Our target is a probable molybdenum cofactor guanylyltransferase from Campylobacterota, with this sequence: MKKITYAVIFAGGKSSRMGEDKALLPFANYPTLTKFQLDKLRTLFDEVYISAKENKFDFDCRVIQDNYLENSPLVGLISVFETLQAEEIFILSVDAPFVGKEIIEKLLEQNESQFDAIVAQSPSGLQPLCGFYKRSILPLAYIQLEKGNHRLGDLLRLANTRLVAFDEDGPFTNLNHPEEYQEALKRFENH

We start from a minibinder of 65 residues: MSEEEKEREAMRAFKRLYDRFRPYLRSPRLRRALANEFRVLMRRKGYSEEEIERLLERAIERYIR

Structure prediction before any mutation:
């Protein structure tokens, strides 16, 4: 199995629905959801970074800020590759706490050199912030940025993308609303 | 590696990147992106910064003009 060096937690999303910044909410006996995700990924990857507009975290972490004025996950992806000089990164949304080792290993099993990206797909659809991205995607990413199309789904349709299907949506649950957050807390407490 | 071999390798590498950006190279942002990706690629191949800038200048003359 390929050695995995870099992972990046995408923490730049909107927080208005929750009334607070979701990245900073407590989770699973951790002071923040971001710290939970960081410590989890540090068990699986040599280096773990956080993509965010600013370093708003009070724990030891490495933050990559956007290199462009536009605000989107596309800008985050480009900025990460510009900063890291990496050939390959794993991307995970801060909002998806249930993605763990088993899912990541299944994605890695499908990771072949011809693909620009290897991304999870659940019954509800594509999970663009759960996957491996290779530097080879950057020419298309820059073109999409120039066109003003910031949808990662559209980038992935243009790229040579491997979609890895999973049978259930549950592992890919995003914490978009207070109810989802509370249910996620209960789910981890039963562990 | 000879200078001639280095130049052939560099021009092939640049050409591959160039072909992926080509429809949009009127954009200064995309020209800068192409140059940066060439630099990253050549650093990984072990070229010095002086070699990279010389080869980039030559590649730009060959393919951009």

The site centres on a helical stretch of the target running from Arg135 to Lys147. Its middle offers a largely hydrophobic surface made of Pro139, Tyr142, Ile143 and Leu145. Charged residues lie at either end, Arg135 at one and Glu146 and Lys147 at the other, and nearby target loops contribute Tyr68, Gln85 and Glu87.

The binder meets this surface with Arg20 and Phe21 from its first helix, Tyr24 and Ser27 from the loop that follows, and Arg29, Leu30, Ala33, Glu37, Val40 and Arg44 from its second helix. All the structures here are computer models, and the effects on binding are predicted from them rather than measured. We compare each variant with the best design so far, which I call the reference. At the outset, that is the starting design.

We begin with F21K, which is predicted to reduce affinity for the target sharply. In the reference, the binder's Phe21 extends from the first helix and rests against Pro139 and Tyr142 of the target. With lysine there, the modelling finds no reliable arrangement of the two proteins. An aromatic ring is a natural partner for proline and tyrosine rings, while lysine is flexible and carries a charge that is costly to take out of water. That mismatch probably explains the loss, and we keep the phenylalanine.

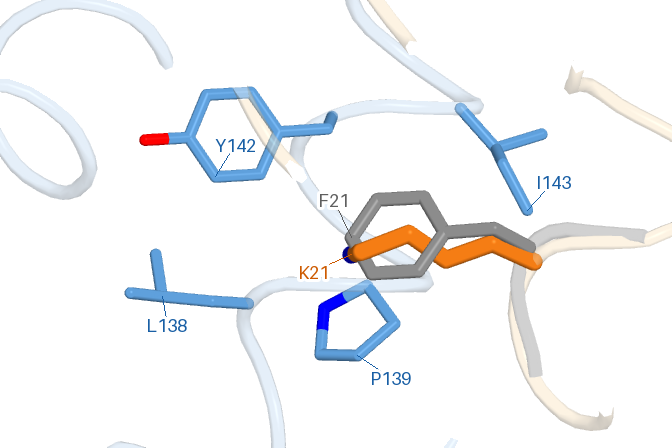
F21K is laid onto the earlier design's pose, with the old side chain in gray, the new one in orange, and target residues Leu138, Pro139, Tyr142 and Ile143 in blue. Dashes in these pictures mark polar contacts in a single prediction; a bond that most other predictions lack is treated as absent in the text.

D19E, in the same helix, likely makes the binder neither tighter nor looser than the reference. Neither the aspartate nor the glutamate keeps up any contact with the target. The mutation preserves the negative charge and adds just a methylene group, so presumably the interface hardly notices. The reference stays as it is.

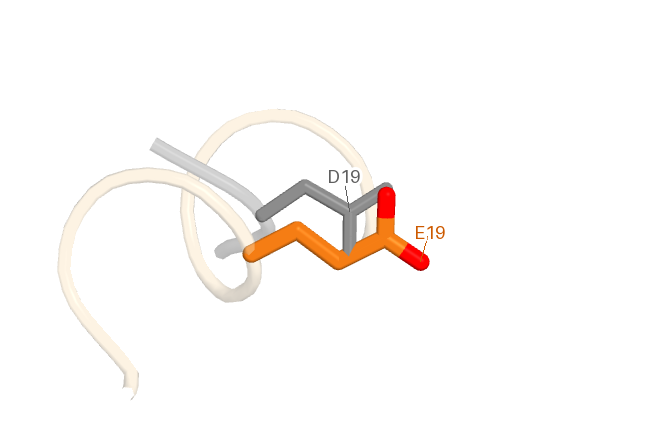
D19E is shown in close-up, with no target residue near enough to be drawn.

Following L30R, the complex shows severely impaired binding in the prediction. Leu30, on the binder's second helix, normally nestles against the target's Tyr142, Ile143 and Glu146, but the arginine variant cannot be placed on the target with any confidence. You might expect arginine to pair with that glutamate. Much of the surrounding surface is nonpolar, however, and a long, charged side chain seems a poor fit for it. Leucine stays.

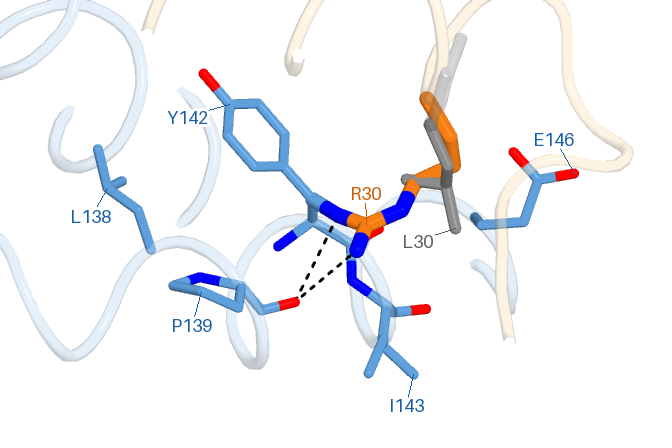
L30R appears beside target residues Leu138, Pro139, Tyr142, Ile143 and Glu146.

Back in the first helix, the binder with F21P is expected to underperform the reference. Proline still touches the target's Pro139, but it meets Ile143 in place of Tyr142. Other contacts shift too. The binder's Arg20 moves its packing from target Pro139 to Leu140, and its Arg44 gains a hydrogen bond to the backbone of target Gln85. Meanwhile, binder residues Leu30 and Val40 lose their packing against target Glu146 and Arg135, respectively. Proline lacks the broad aromatic face and tends to disturb a helix, and either could account for the decline. We leave this mutation behind.

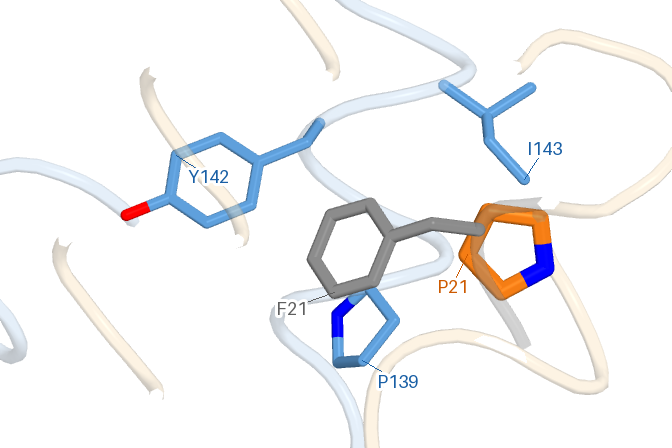
F21P is shown with target residues Pro139, Tyr142 and Ile143.

A33S, compared with the reference, is predicted to reduce affinity. Ala33 sits on the binder's second helix against the target's Tyr142, and serine keeps that contact, so the contacts alone do not explain the difference. One possibility is that the hydroxyl gives up some water beside the ring without finding a hydrogen bond in return. We retain alanine.

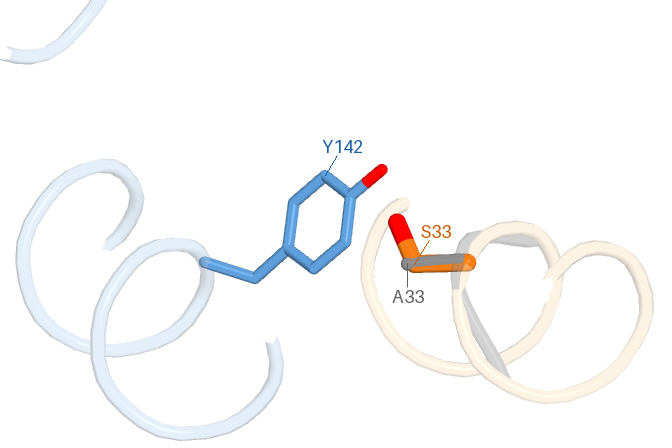
A33S is shown next to the target's Tyr142.

Further along that helix, V40A likely makes a much looser binder. The binder's Val40 leans on the target's Arg135, and once it is trimmed to alanine, no dependable model of the complex emerges. Remember that arginine has a hydrocarbon stem beneath its charged tip, which a nonpolar neighbour can cover. Alanine may simply be too short to do so, and the reference is unchanged.

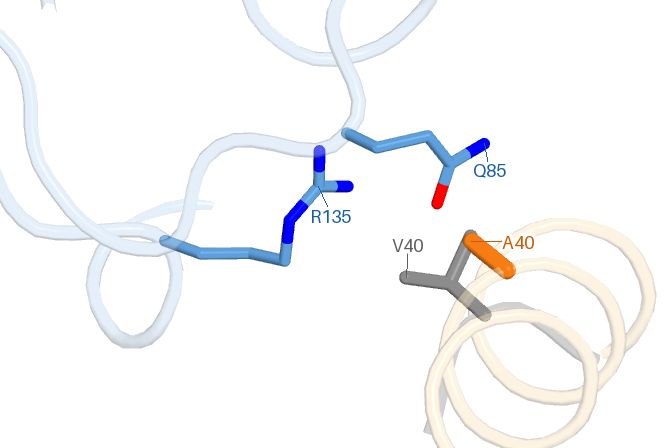
V40A appears with target residues Gln85 and Arg135.

Following L30Y, predicted binding is greatly impaired. Where the binder's leucine fits against target Tyr142, Ile143 and Glu146, tyrosine leaves us without a trustworthy bound structure. Put this beside the arginine variant: the two replacements differ in chemistry, but both are larger than leucine and both end in a polar group. I infer that this spot suits a moderately sized, nonpolar side chain, and we again keep leucine.

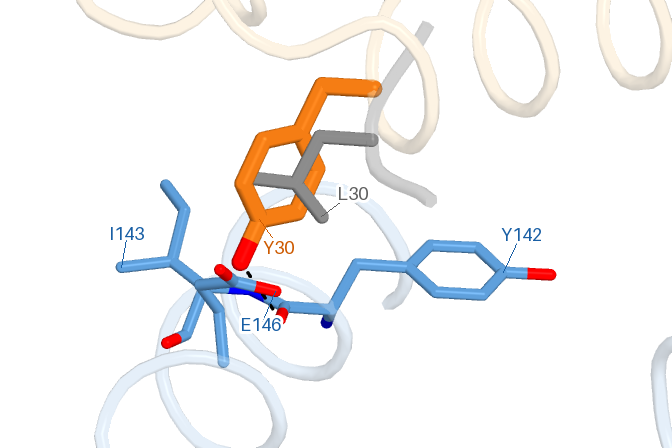
L30Y is shown among target residues Tyr142, Ile143 and Glu146.

The binder with S27H is predicted to fall far short of the reference. Ser27 lies in the loop between the binder's first and second helices, where it hydrogen bonds to the target's Glu146 and sits against it. With histidine, the binder's position on the target becomes uncertain. Histidine can form hydrogen bonds too, but its ring is bulkier and holds its donors further from the backbone, so it probably cannot reproduce serine's close approach to the carboxylate. Serine remains.

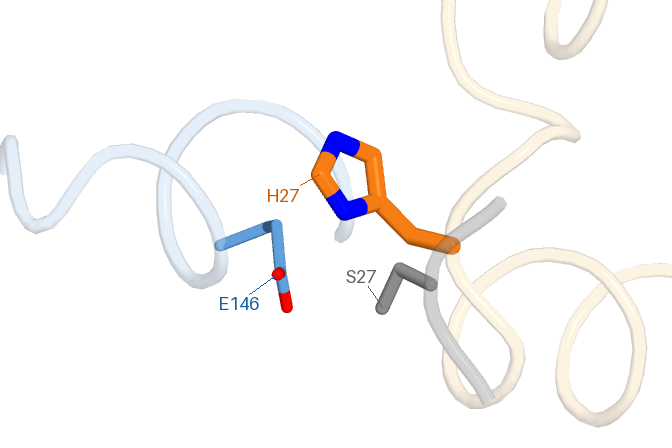
S27H is shown alongside the target's Glu146.

A33W is predicted to reduce affinity by a wide margin. The binder's alanine touches the target's Tyr142 with only a methyl group, and the tryptophan variant yields no convincing complex. Stacking one aromatic ring on another can be favourable, but it takes room, and the helix probably runs too close to the tyrosine here. Together with the serine result, this suggests a position that needs to be both small and nonpolar. We stay with the starting design.

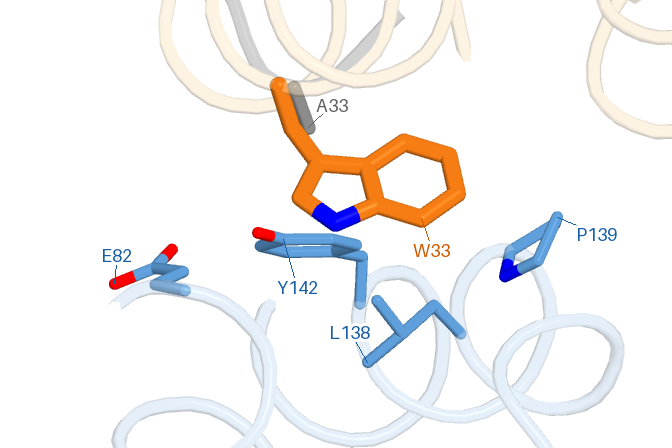
A33W is laid onto the earlier design's pose, with target residues Glu82, Leu138, Pro139 and Tyr142.

R29F, near the beginning of the second helix, likely makes a tighter binder than the reference. The binder's Arg29 lies against target Tyr68 and Leu145 and forms a salt bridge with Glu70. Phenylalanine gives up the salt bridge, keeps the packing, and also reaches the target's Tyr142 and Glu146. Elsewhere, the binder's Arg44 picks up a hydrogen bond to the backbone of target Gln85. A salt bridge on a protein surface is often worth little because water competes for both charges, so a ring tucked among tyrosines and a leucine is plausibly the better bargain. We carry R29F forward as the new reference.

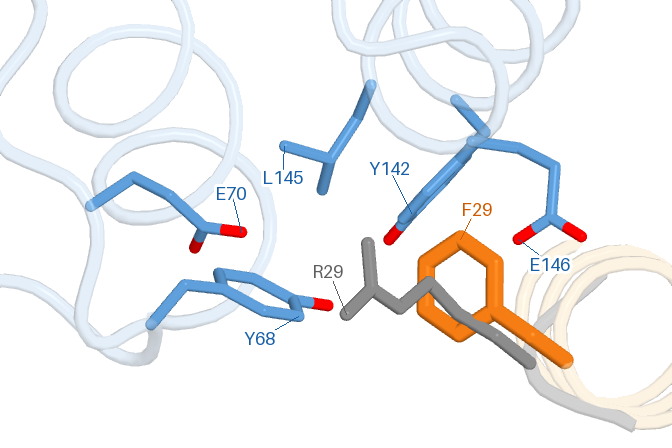
R29F appears with target residues Tyr68, Glu70, Tyr142, Leu145 and Glu146.

Following V40F, the modelled complex shows essentially unchanged binding. The binder's valine contacts only Arg135 on the target, whereas phenylalanine also spreads onto the loop residues Gln85 and Glu87. At the same time, the binder's Arg44 loses its hydrogen bond to the backbone of target Gln85. The gain and the loss may roughly cancel, and we do not adopt the mutation.

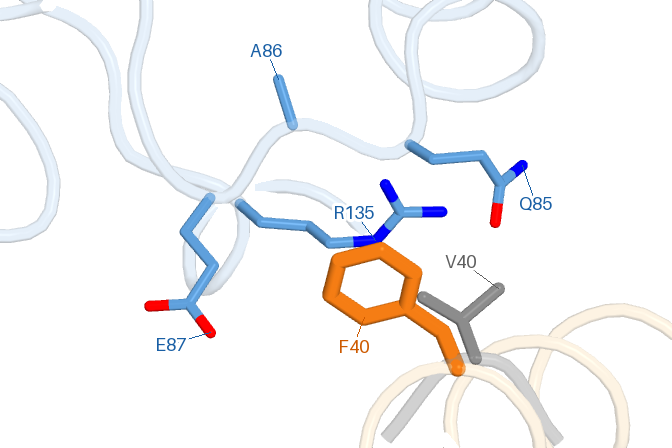
V40F is shown with target residues Gln85, Ala86, Glu87 and Arg135.

The binder with F29L is expected to underperform the reference. Leucine touches the same target residues as phenylalanine: Tyr68, Tyr142, Leu145 and Glu146. The variant even adds packing between binder Ser27 and target Glu146, and between binder Glu37 and target Arg135, so the pattern of contacts does not account for the drop. Since phenylalanine fares better than both arginine and leucine, its broad, flat ring may be what suits this tyrosine-lined patch. The binder keeps Phe29.

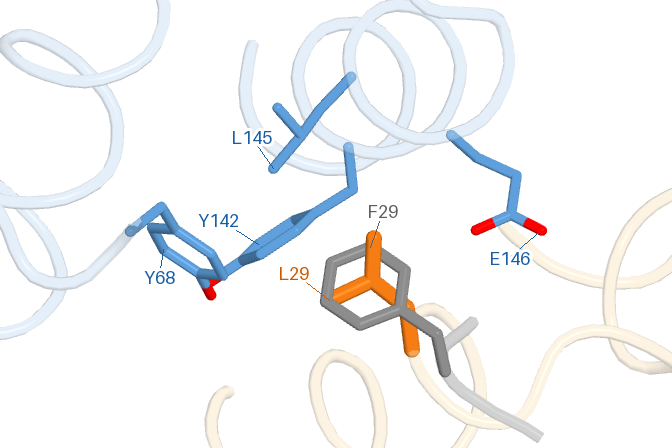
F29L is shown amid target residues Tyr68, Tyr142, Leu145 and Glu146.

V40L, compared with the reference, is predicted to lower affinity. Leucine preserves valine's contact with the target's Arg135 and adds one with Gln85, so again the contacts offer no clear reason. Size alone does not explain this position either, because alanine does far worse than valine, leucine does worse, and the still larger phenylalanine draws level. Perhaps valine's compact shape fits well, and only the ring adds enough surface to make up for losing that fit. We hold on to valine.

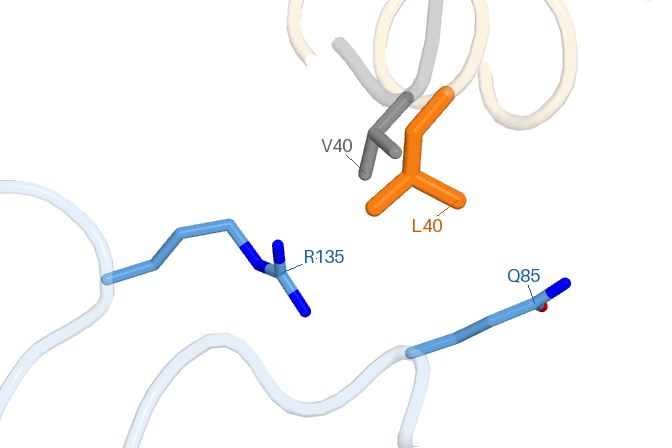
V40L appears beside target residues Gln85 and Arg135.

E37G likely makes the binder far looser. In the reference, Glu37 on the binder's second helix forms a salt bridge with the target's Arg135 and rests against Leu138. With glycine, the prediction settles on no credible binding mode. The mutation removes the charge and the packing together, and glycine also tends to destabilize helices. Any of these could contribute, and this variant cannot separate them. Glutamate stays.

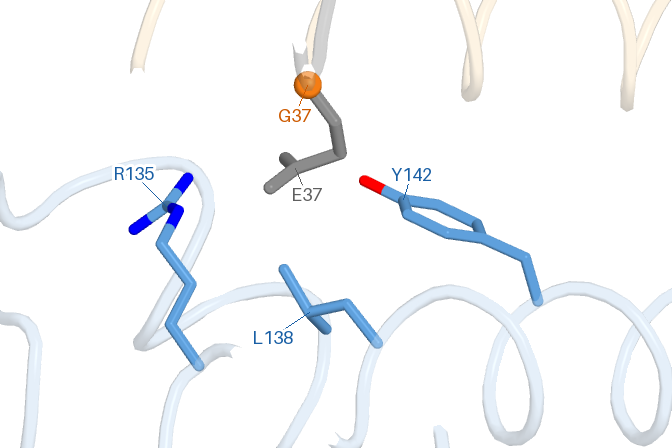
E37G is laid onto the earlier design's pose, with target residues Arg135, Leu138 and Tyr142.

Following P23G, in the loop after the binder's first helix, the complex shows improved predicted binding. Neither proline nor glycine makes a lasting contact with the target, and the changes appear elsewhere. The binder's Arg22 now lies against target Leu140, while its Phe21 loses contact with target Tyr142 and its Arg44 loses the hydrogen bond to the backbone of target Gln85. That exchange does not obviously add up to a gain. Glycine allows backbone angles that proline forbids, so the loop may settle more comfortably against the target. We keep this mutation.

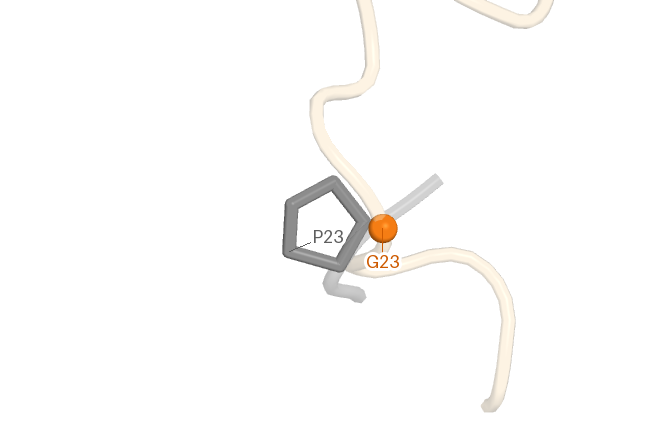
P23G is shown in close-up, with no target residue lying close enough to be drawn.

The best design overall therefore carries R29F and P23G. It is predicted to bind far better than the starting design, and its interface is modelled with confidence.

Here is its sequence: MSEEEKEREAMRAFKRLYDRFRGYLRSPFLRRALANEFRVLMRRKGYSEEEIERLLERAIERYIR

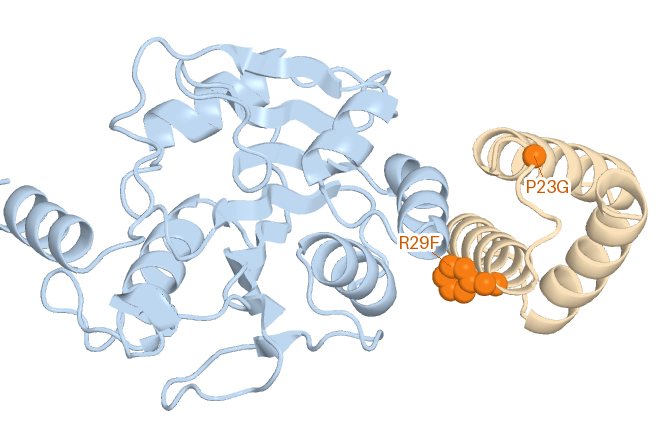
The whole final complex is shown with the target in pale blue, the binder in pale orange, and the side chains changed by P23G and R29F as orange spheres.

So what does this target want from a binder? The predictions favour a closely fitted nonpolar core over the target's Pro139, Tyr142, Ile143 and Leu145. On the binder, that means phenylalanines at positions 21 and 29, a leucine at 30 and a small alanine at 33. Around this core, they favour a serine at 27 to hydrogen bond with target Glu146, a glutamate at 37 to pair with target Arg135, and valine or phenylalanine at 40 to cover that same arginine. In the binder's loop, they prefer glycine to proline at 23. Binder residues Arg20, Tyr24 and Arg44 make further polar contacts with target Asp116, Lys147 and Glu87, respectively, although no variant tests their importance.

The predictions argue against lysine or proline at binder position 21, a bulky residue at 27, large side chains with polar tips at 30, and added bulk or polarity at 33. They also disfavour stripping down the side chains at 37 and 40, or putting leucine at 29 or 40. On this surface, they favour side chains whose shape and chemistry match each spot, and touching more of the target is not enough by itself.